Target, 8-oxo-dGTP diphosphatase from Granulosicoccus: MKTIDVVAGVIFNGSGDKVLLALRKPEQHQGNRWEFPGGKLEAGEALQDGLVRELQEEIGIVVTQCQPRTIIEHSYPDKQVRLHFWDVTAFEGEPAGCEGQTLRWLALAELGALEFPEANQAIVNELLAAAIK

Starting antibody Fv, heavy and light variable domains: VH: EVQLQESGPSLVKPSQTLSLTCSVTGDSVTRSDWSWIRKFPGNKLEYMGYINVRGGTNYHPSLKSRISITRDTSKNQYYLQLNSVTTEDTATYYCASLGRGVWGAGTTVTVSS VL: DIVLTQSPATLSVTPGDSVSLSCRASQSILQYLHWYQQKSHESPRLLIKYAKTLESGIPSRFSGSGSGTDFTLSINSVETEDFGMYFCQQDASPNYTFGGGTKLEIK

The predicted pose of the binder on its target:
């Protein structure tokens, strides 16, 4: 079975109470779904380097501090995806949707009101639980 | 199939610079993170550092003051320089892509006067 | 640095025995733990990635388990080609570390 490694950022604002998400526009393919910024890891690429590369390409930031948070595995009929979620707690630059996506800072407590892909529900639940504490 | 081969001197005198080359075949040196790892007498492995797909480096803090990892994309090679070696740097040196699980055969370097 | 402690240092077994090798991390590394085999005069061979994912071409008698700080490599029915050194390695932080190794030897 082929396993695909994907790295995604849980990007915190300066005060740590909000995370940065991307929303595809309604008129685009798969519109109105919320996403954690990230992408596929290249062969042989270290996870932190893949995270830095993807976030620079997609949202124009340079990550300066990150650490692993959780791994979520999701099976499809022809492949298995391993989602590496990493906290981003410091970065340089101002986030912008470099690929046309709309970016939005959302309070952790508000994540429960949003629609996410099924594969991301575990990370959303984990972040919601942390916000209640 | 990606293959790695180390080359360089087998004997280096204390205080000199150890210079090693890793030749990469089967893929571009720009398409992976490439590491140097060494194995001491007694079978202890130590990660030394890597160079990433964009040419950025990460070094183990204990070596940071004397290590340099570089690459030459036209020769499809990457390099280790370790300055001011001592007898404690005697080891078998491997080049590797840890993410792919691919290692070279290793080259033994002895530091002795 | 994240310290990986492997035990036992040496494990003497007869072919056909089943064994478990331990790796313990000094702090949580989630599933960012990988297992290598190294036989005499050979380079390390990746067996298991991310604690439990068996690499292509590795026999199914090998398996990995664990997360957080405690990890196990299991070999069901050891074969003569399995004798050698086994190392764990973590990449949860940029300063990758290896365990001290377990020598699997014939009794």
């Amino acid at each position: 079975m082929k396993t695909i490694d994907v790295v995604a950022g849980v990007i915190f604002n300066g005060s740590g109470d909000k995370v940065l998400l991307a929303l595809r526009k309604p008129e685009q393919h798969q519109g109105n779904r919320w996403e954690f910024p990230g992408g596929k890891l290249e062969a042989g690429e270290a996870l932190q380097d893949g995270l830095v590369r993807e976030l620079q390409e997609e949202i124009g930031i340079v990550v300066t501090q990150c650490q692993p948070r959780t791994i979520i595995e999701h099976s499809y009929p022809d492949k298995q995806v391993r989602l590496h979620f990493w906290d981003v707690t410091a970065f340089e630059g101002e986030p912008a949707g470099c690929e046309g996506q709309t970016l939005r800072w959302l309070a952790l407590a508000e994540l429960g009101a949003l629609e996410f892909p099924e594969a991301n529900q575990a990370i959303v639940n984990e972040l919601l639980a942390a916000a209640i504490k | 199939e990606v293959q790695l081969q180390e080359s360089g001197p087998s004997l280096v005198k204390p205080s000199q610079t150890l210079s090693l080359t890793c030749s990469v075949t089967g893929d571009s040196v720009t398409r992976s993170d490439w590491s140097w790892i060494r194995k001491f007498p007694g079978n202890k492995l130590e990660y030394m550092g890597y160079i990433n797909v964009r040419g950025g480096t990460n070094y183990h803090p204990s070596l940071k003051s004397r290590i340099s990892i570089t690459r030459d994309t036209s020769k499809n090679q990457y390099y280790l320089q370790l300055n001011s070696v001592t007898t404690e740097d005697t080891a078998t040196y491997y080049c590797a892509s840890l993410g792919r699980g691919v290692w070279g055969a290793g080259t033994t370097v002895t530091v002795s006067s | 640095d994240i310290v990986l402690t492997q035990s036992p240092a040496t494990l003497s077994v007869t072919p056909g025995d089943s064994v478990s090798l331990s790796c313990r991390a000094s702090q949580s590394i989630l599933q960012y733990l990988h297992w290598y085999q190294q036989k005499s005069h050979e380079s390390p061979r990746l067996l298991i990635k991310y604690a439990k994912t068996l690499e292509s071409g590795i026999p199914s008698r090998f398996s990995g388990s664990g997360s957080g700080t405690d990890f196990t490599l299991s070999i069901n029915s050891v074969e003569t080609e399995d004798f050698g050194m086994y190392f764990c390695q973590q990449d949860a932080s940029p300063n990758y570390t290896f365990g001290g190794g377990t020598k699997l030897e014939i009794k």

The site on the target takes in an acidic loop (Glu42 to Ala46), the helix that follows (Leu47 to Arg53), and neighboring strands carrying Pro68 to Ile71, Glu73, Arg82, His84 and Trp86. The heavy chain faces the loop and helix, and the light chain mainly covers the strands.

Residues labelled heavy or light belong to the antibody, numbered sequentially along each chain; all others belong to the target. Each round is compared with the template, the best design so far. All structures and binding effects here are computed, and confirming them would take experiments.

## Round 1

Q: What happens with heavy R100K/light Y32F?

A: The variant ranks far lower, and the starting design remains the template. Heavy Arg100 in CDR-H3 rests against Ala43, while light Tyr32 in CDR-L1 lies among Leu47, Pro68, Ile71 and His84 and hydrogen-bonds to His84 and Trp86. Phenylalanine lacks the hydroxyl for such bonds, a plausible cause. However, the variant cannot be placed reliably on the target, and the lysine may also contribute.

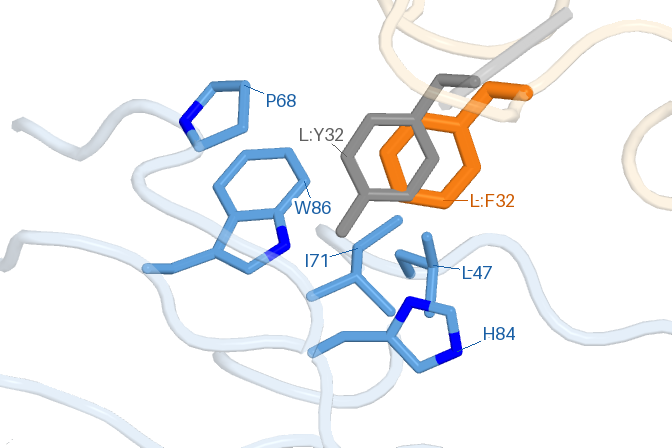
Light Y32F near Leu47, Pro68, Ile71, His84 and Trp86, with the old side chain gray, the new one orange and target residues blue. Here and below, any dashes link polar atoms that lie close in one sampled model; the text goes by what most predictions agree on, which may be fewer bonds.

## Round 2

Q: How does light L30A fare?

A: It is predicted to strengthen binding and becomes the template. Leu30 in CDR-L1 lies against Pro68 and Arg69, whereas alanine keeps only Pro68. Light Gln31 gains a hydrogen bond to Thr70, and some heavy-chain contacts rearrange. The smaller side chain may let the loop settle more comfortably against the strand.

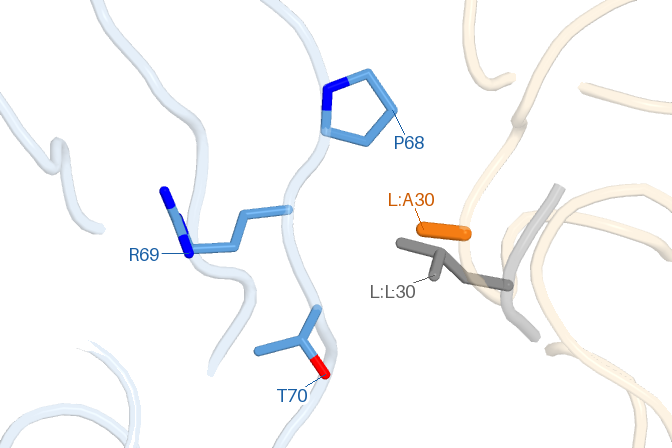
Light L30A beside Pro68, Arg69 and Thr70.

## Round 3

Q: What is the effect of heavy Y50L/light P94A?

A: The ranking is essentially unchanged, so the template stays. Heavy Tyr50 in CDR-H2 leans on Asp49 and hydrogen-bonds to it, while leucine only grazes it. In CDR-L3, alanine gives up most of light Pro94's contact with Gln48. Heavy Asn52 also loses its bond to Asp49. These contacts do not appear decisive.

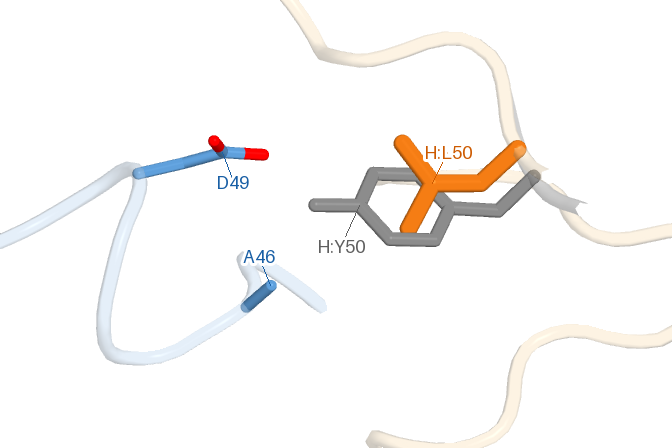
Heavy Y50L near Ala46 and Asp49.

## Round 4

Q: Where does heavy V53I/light Y96R land?

A: It comes out ahead in the prediction, and both substitutions are carried forward. Heavy Val53 in CDR-H2 just brushes Glu42 and Ala43, but the longer isoleucine sits against Glu45. Light 96 in CDR-L3 has only a glancing contact with Ala46 as either residue. Closer packing or added positive charge near an acidic surface could explain the gain.

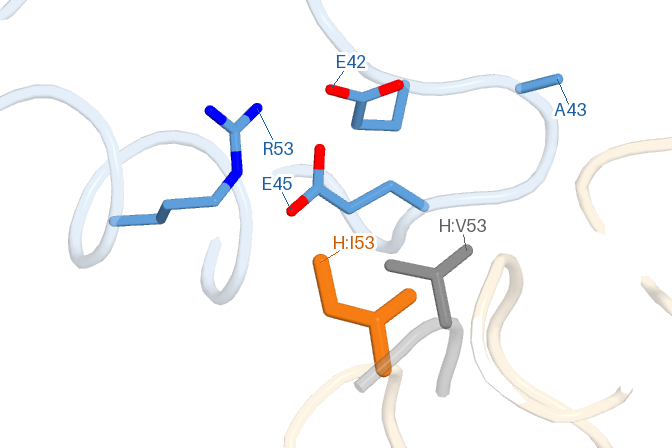
Heavy V53I with Glu42, Ala43, Glu45 and Arg53.

## Round 5

Q: What does light Y50N do?

A: This variant is expected to be a weaker binder and is set aside. The tyrosine ring in CDR-L2 spans Ile71, Arg82 and His84, while asparagine reaches only Ile71. Light Tyr32 also stops packing against His84, and light Ala92 against Pro68. A broad side chain seems to cover these strands and support nearby contacts.

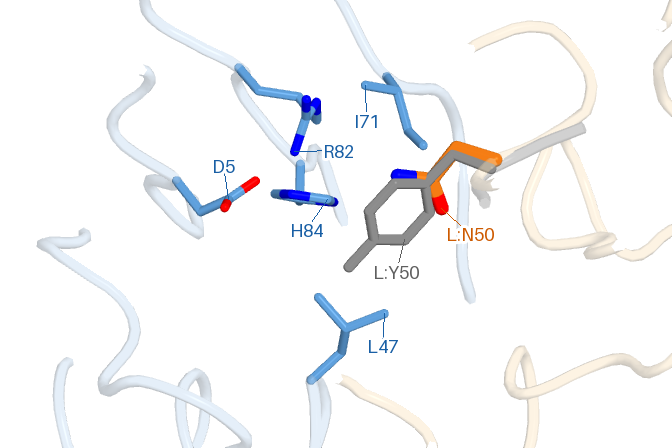
Light Y50N with Asp5, Leu47, Ile71, Arg82 and His84.

## Round 6

Q: How does heavy I53E/light A92V compare?

A: It falls far behind in the prediction, leaving the template in place. Glutamate at heavy 53 gives up the contact with Glu45 and presses a negative charge against Glu42, although heavy Arg54 gains a salt bridge there. Valine at light 92 in CDR-L3 keeps Pro68 and adds Trp86. Charge repulsion is a likely cause, but crowding by the valine cannot be excluded.

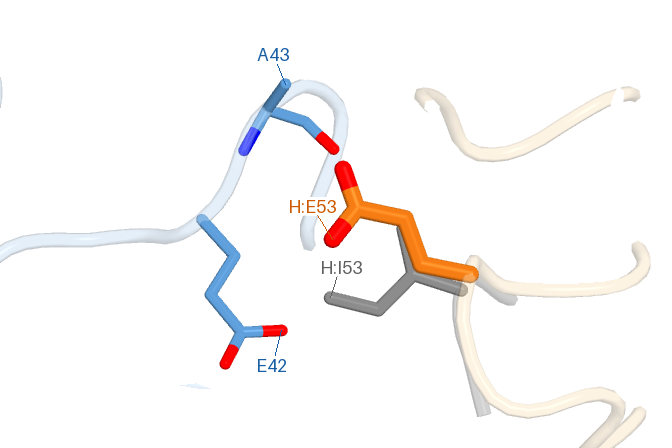
Heavy I53E near Glu42 and Ala43, with the old binder laid onto the new pose.

## Round 7

Q: What follows from heavy S32K/R100N?

A: The pair is computed to be unfavorable and is dropped. Ser32 in CDR-H1 and Arg100 both skim Ala43 and Gly44 in the template. Lysine now lies against Gly44, while asparagine makes no lasting contact. These modest shifts do not clearly explain the result.

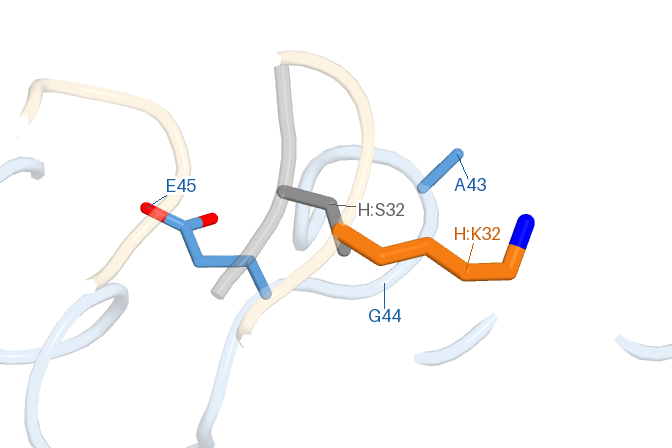
Heavy S32K beside Ala43, Gly44 and Glu45.

## Round 8

Q: How does light T53D/P94R perform?

A: It ranks higher and takes over as the template. Thr53 in CDR-L2 hardly meets Glu73 or Arg82, whereas aspartate forms a salt bridge with Arg82, despite lying near the like-charged Glu73. Light Lys52 gains a salt bridge to Glu73. Arg94 keeps proline's contact with Gln48 and pairs with Asp49. Complementary charges probably help, though the substitutions' shares are not separated here.

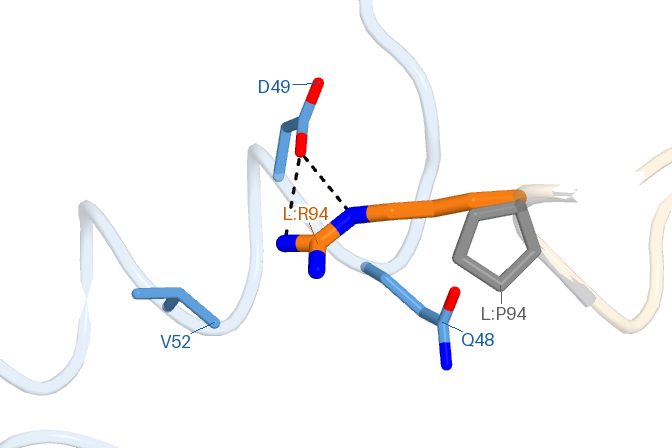
Light P94R with Gln48, Asp49 and Val52.

## Round 9

Q: What is the outcome of light A30L/R94D?

A: A much weaker binder is predicted, and the template holds. Leucine again lies on Pro68 and Arg69, while light Gln31 loses its hydrogen bonds to Thr70 and the Ile71 backbone. Asp94 hydrogen-bonds to Gln48 but cannot keep the salt bridge to Asp49. Both may hurt, since one reverses round 2 and the other brings negative charge toward an acidic residue.

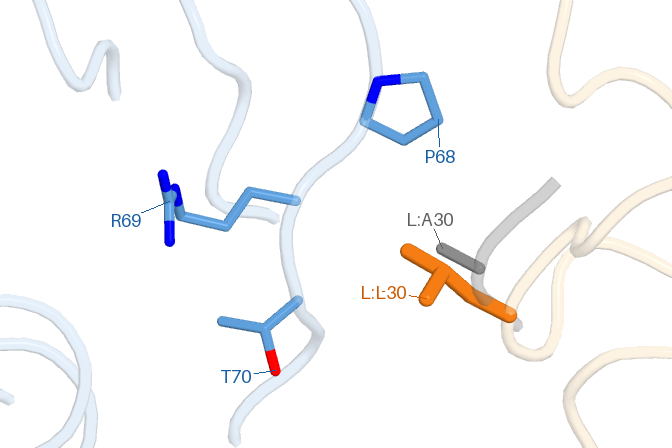
Light A30L beside Pro68, Arg69 and Thr70.

## Round 10

Q: What comes of heavy N52S/light D53T?

A: It ranks about level with the template, which is retained. Serine in CDR-H2 gives up heavy Asn52's hydrogen bond to Asp49. Threonine loses the salt bridge to Arg82, and light Lys52 loses its own to Glu73, but the repulsion between light Asp53 and Glu73 goes too. Unless the substitutions offset each other, this suggests that light Arg94 mattered more in round 8.

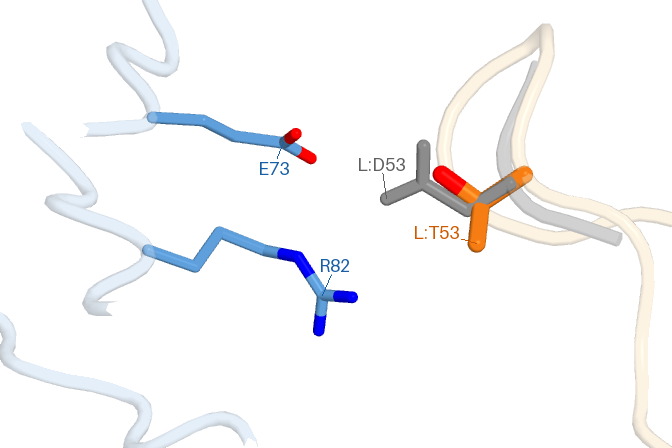
Light D53T near Glu73 and Arg82.

## Round 11

Q: How does light Q31S rank?

A: Predicted binding scarcely moves, so glutamine stays. It lies along Thr70 and Ile71, hydrogen-bonding to Thr70 and the Ile71 backbone, while serine keeps only the packing against Ile71. Such bonds may add little when water can replace them, so they probably do not explain rounds 2 and 9 by themselves.

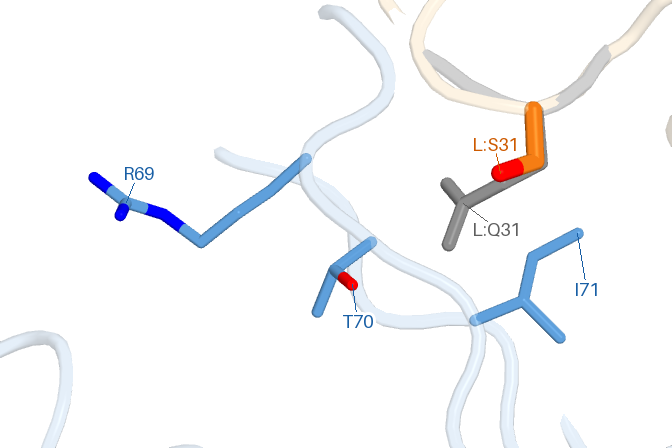
Light Q31S with Arg69, Thr70 and Ile71.

## Round 12

Q: What happens with light D91A?

A: The substitution is computed to be neutral and is not adopted. Asp91 in CDR-L3 only grazes Leu47, and alanine has no consistent contact, while heavy Arg100 settles against Ala43. Light 91 appears peripheral to the interface.

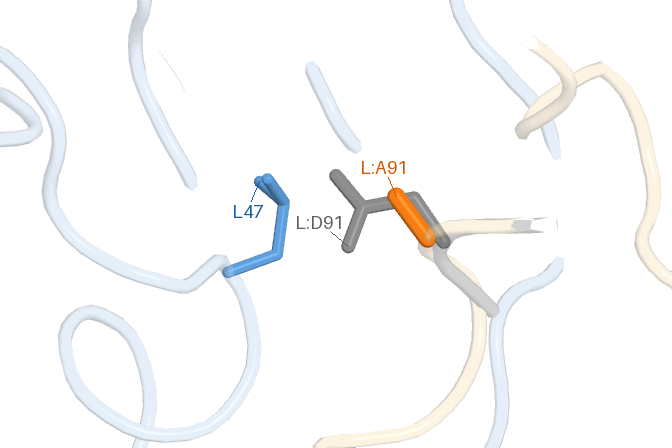
Light D91A near Leu47.

## Round 13

Q: How does heavy N52L/light R96D fare?

A: It is predicted to weaken binding, so the template is kept. Leucine loses the hydrogen bond to Asp49, and aspartate loses the faint contact with Ala46. Because that bond also disappears in rounds 3, 4 and 10 without a drop, it is an unlikely explanation. Charge reversal near the acidic surface may matter more, or leucine may fit poorly.

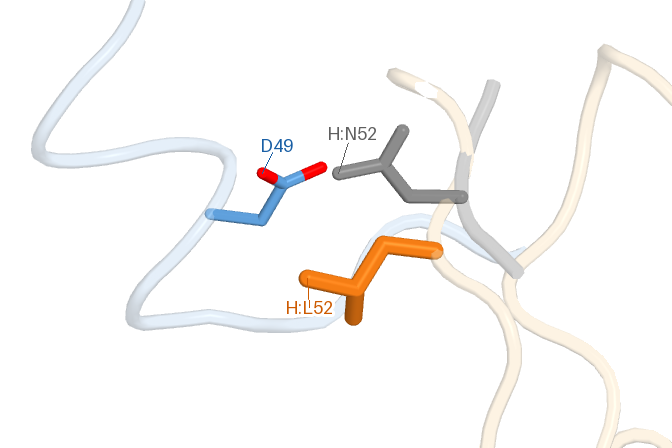
Heavy N52L near Asp49.

## Round 14

Q: What does heavy S32T/light Y32S do?

A: It ranks lower and is not carried forward. Threonine preserves the hydrogen bond that heavy Ser32 now makes to the Ala43 backbone. Serine at light 32 merely brushes Leu47 and Pro68, losing tyrosine's contact with Ile71 and its packing and hydrogen bonds with His84 and Trp86. Losing the tyrosine is the likelier cause, as serine's hydroxyl has much less reach.

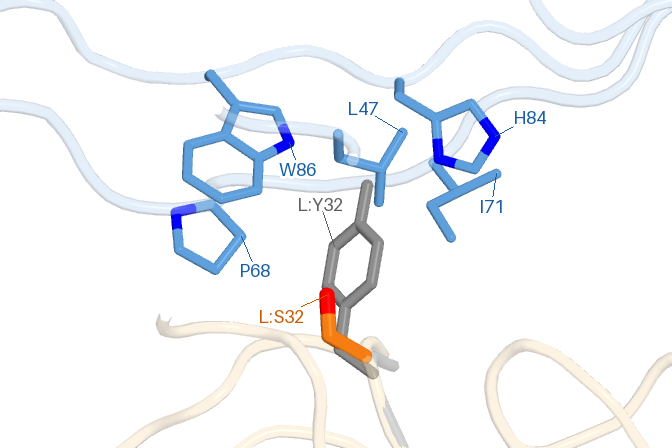
Light Y32S with Leu47, Pro68, Ile71, His84 and Trp86.

## The resulting design

The best design is the template from round 8, carrying heavy V53I and light L30A/T53D/P94R/Y96R. It ranks far higher than the start, and its interface is predicted with confidence.

Final sequence: VH: EVQLQESGPSLVKPSQTLSLTCSVTGDSVTRSDWSWIRKFPGNKLEYMGYINIRGGTNYHPSLKSRISITRDTSKNQYYLQLNSVTTEDTATYYCASLGRGVWGAGTTVTVSS VL: DIVLTQSPATLSVTPGDSVSLSCRASQSIAQYLHWYQQKSHESPRLLIKYAKDLESGIPSRFSGSGSGTDFTLSINSVETEDFGMYFCQQDASRNRTFGGGTKLEIK

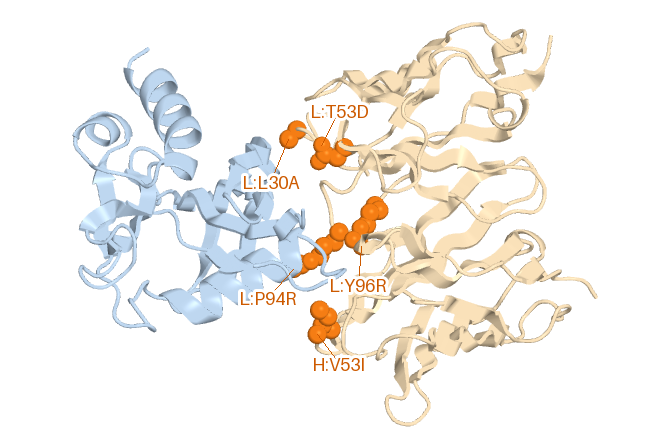
The whole final complex, with the target pale blue, the binder pale orange and side chains that differ from the start as orange spheres.

## What this target wants

On the strands, the predictions favor tyrosine at light 50, covering Ile71, Arg82 and His84, and a small residue at light 30 beside Pro68. They also point to tyrosine at light 32, whose ring packs widely and whose hydroxyl can bond to His84 and Trp86, although it is only replaced in paired substitutions.

On the acidic loop and helix, the favored designs have isoleucine at heavy 53, arginine at light 94 facing Asp49, and arginine at light 96. This evidence also comes from pairs. Light 31 and 91 tolerate smaller residues, and heavy 50 and light 53 appear adaptable.

The predictions argue against leucine at light 30, against replacing either light-chain tyrosine discussed above with a small polar residue, and probably against negative charge at heavy 53, light 94 or light 96.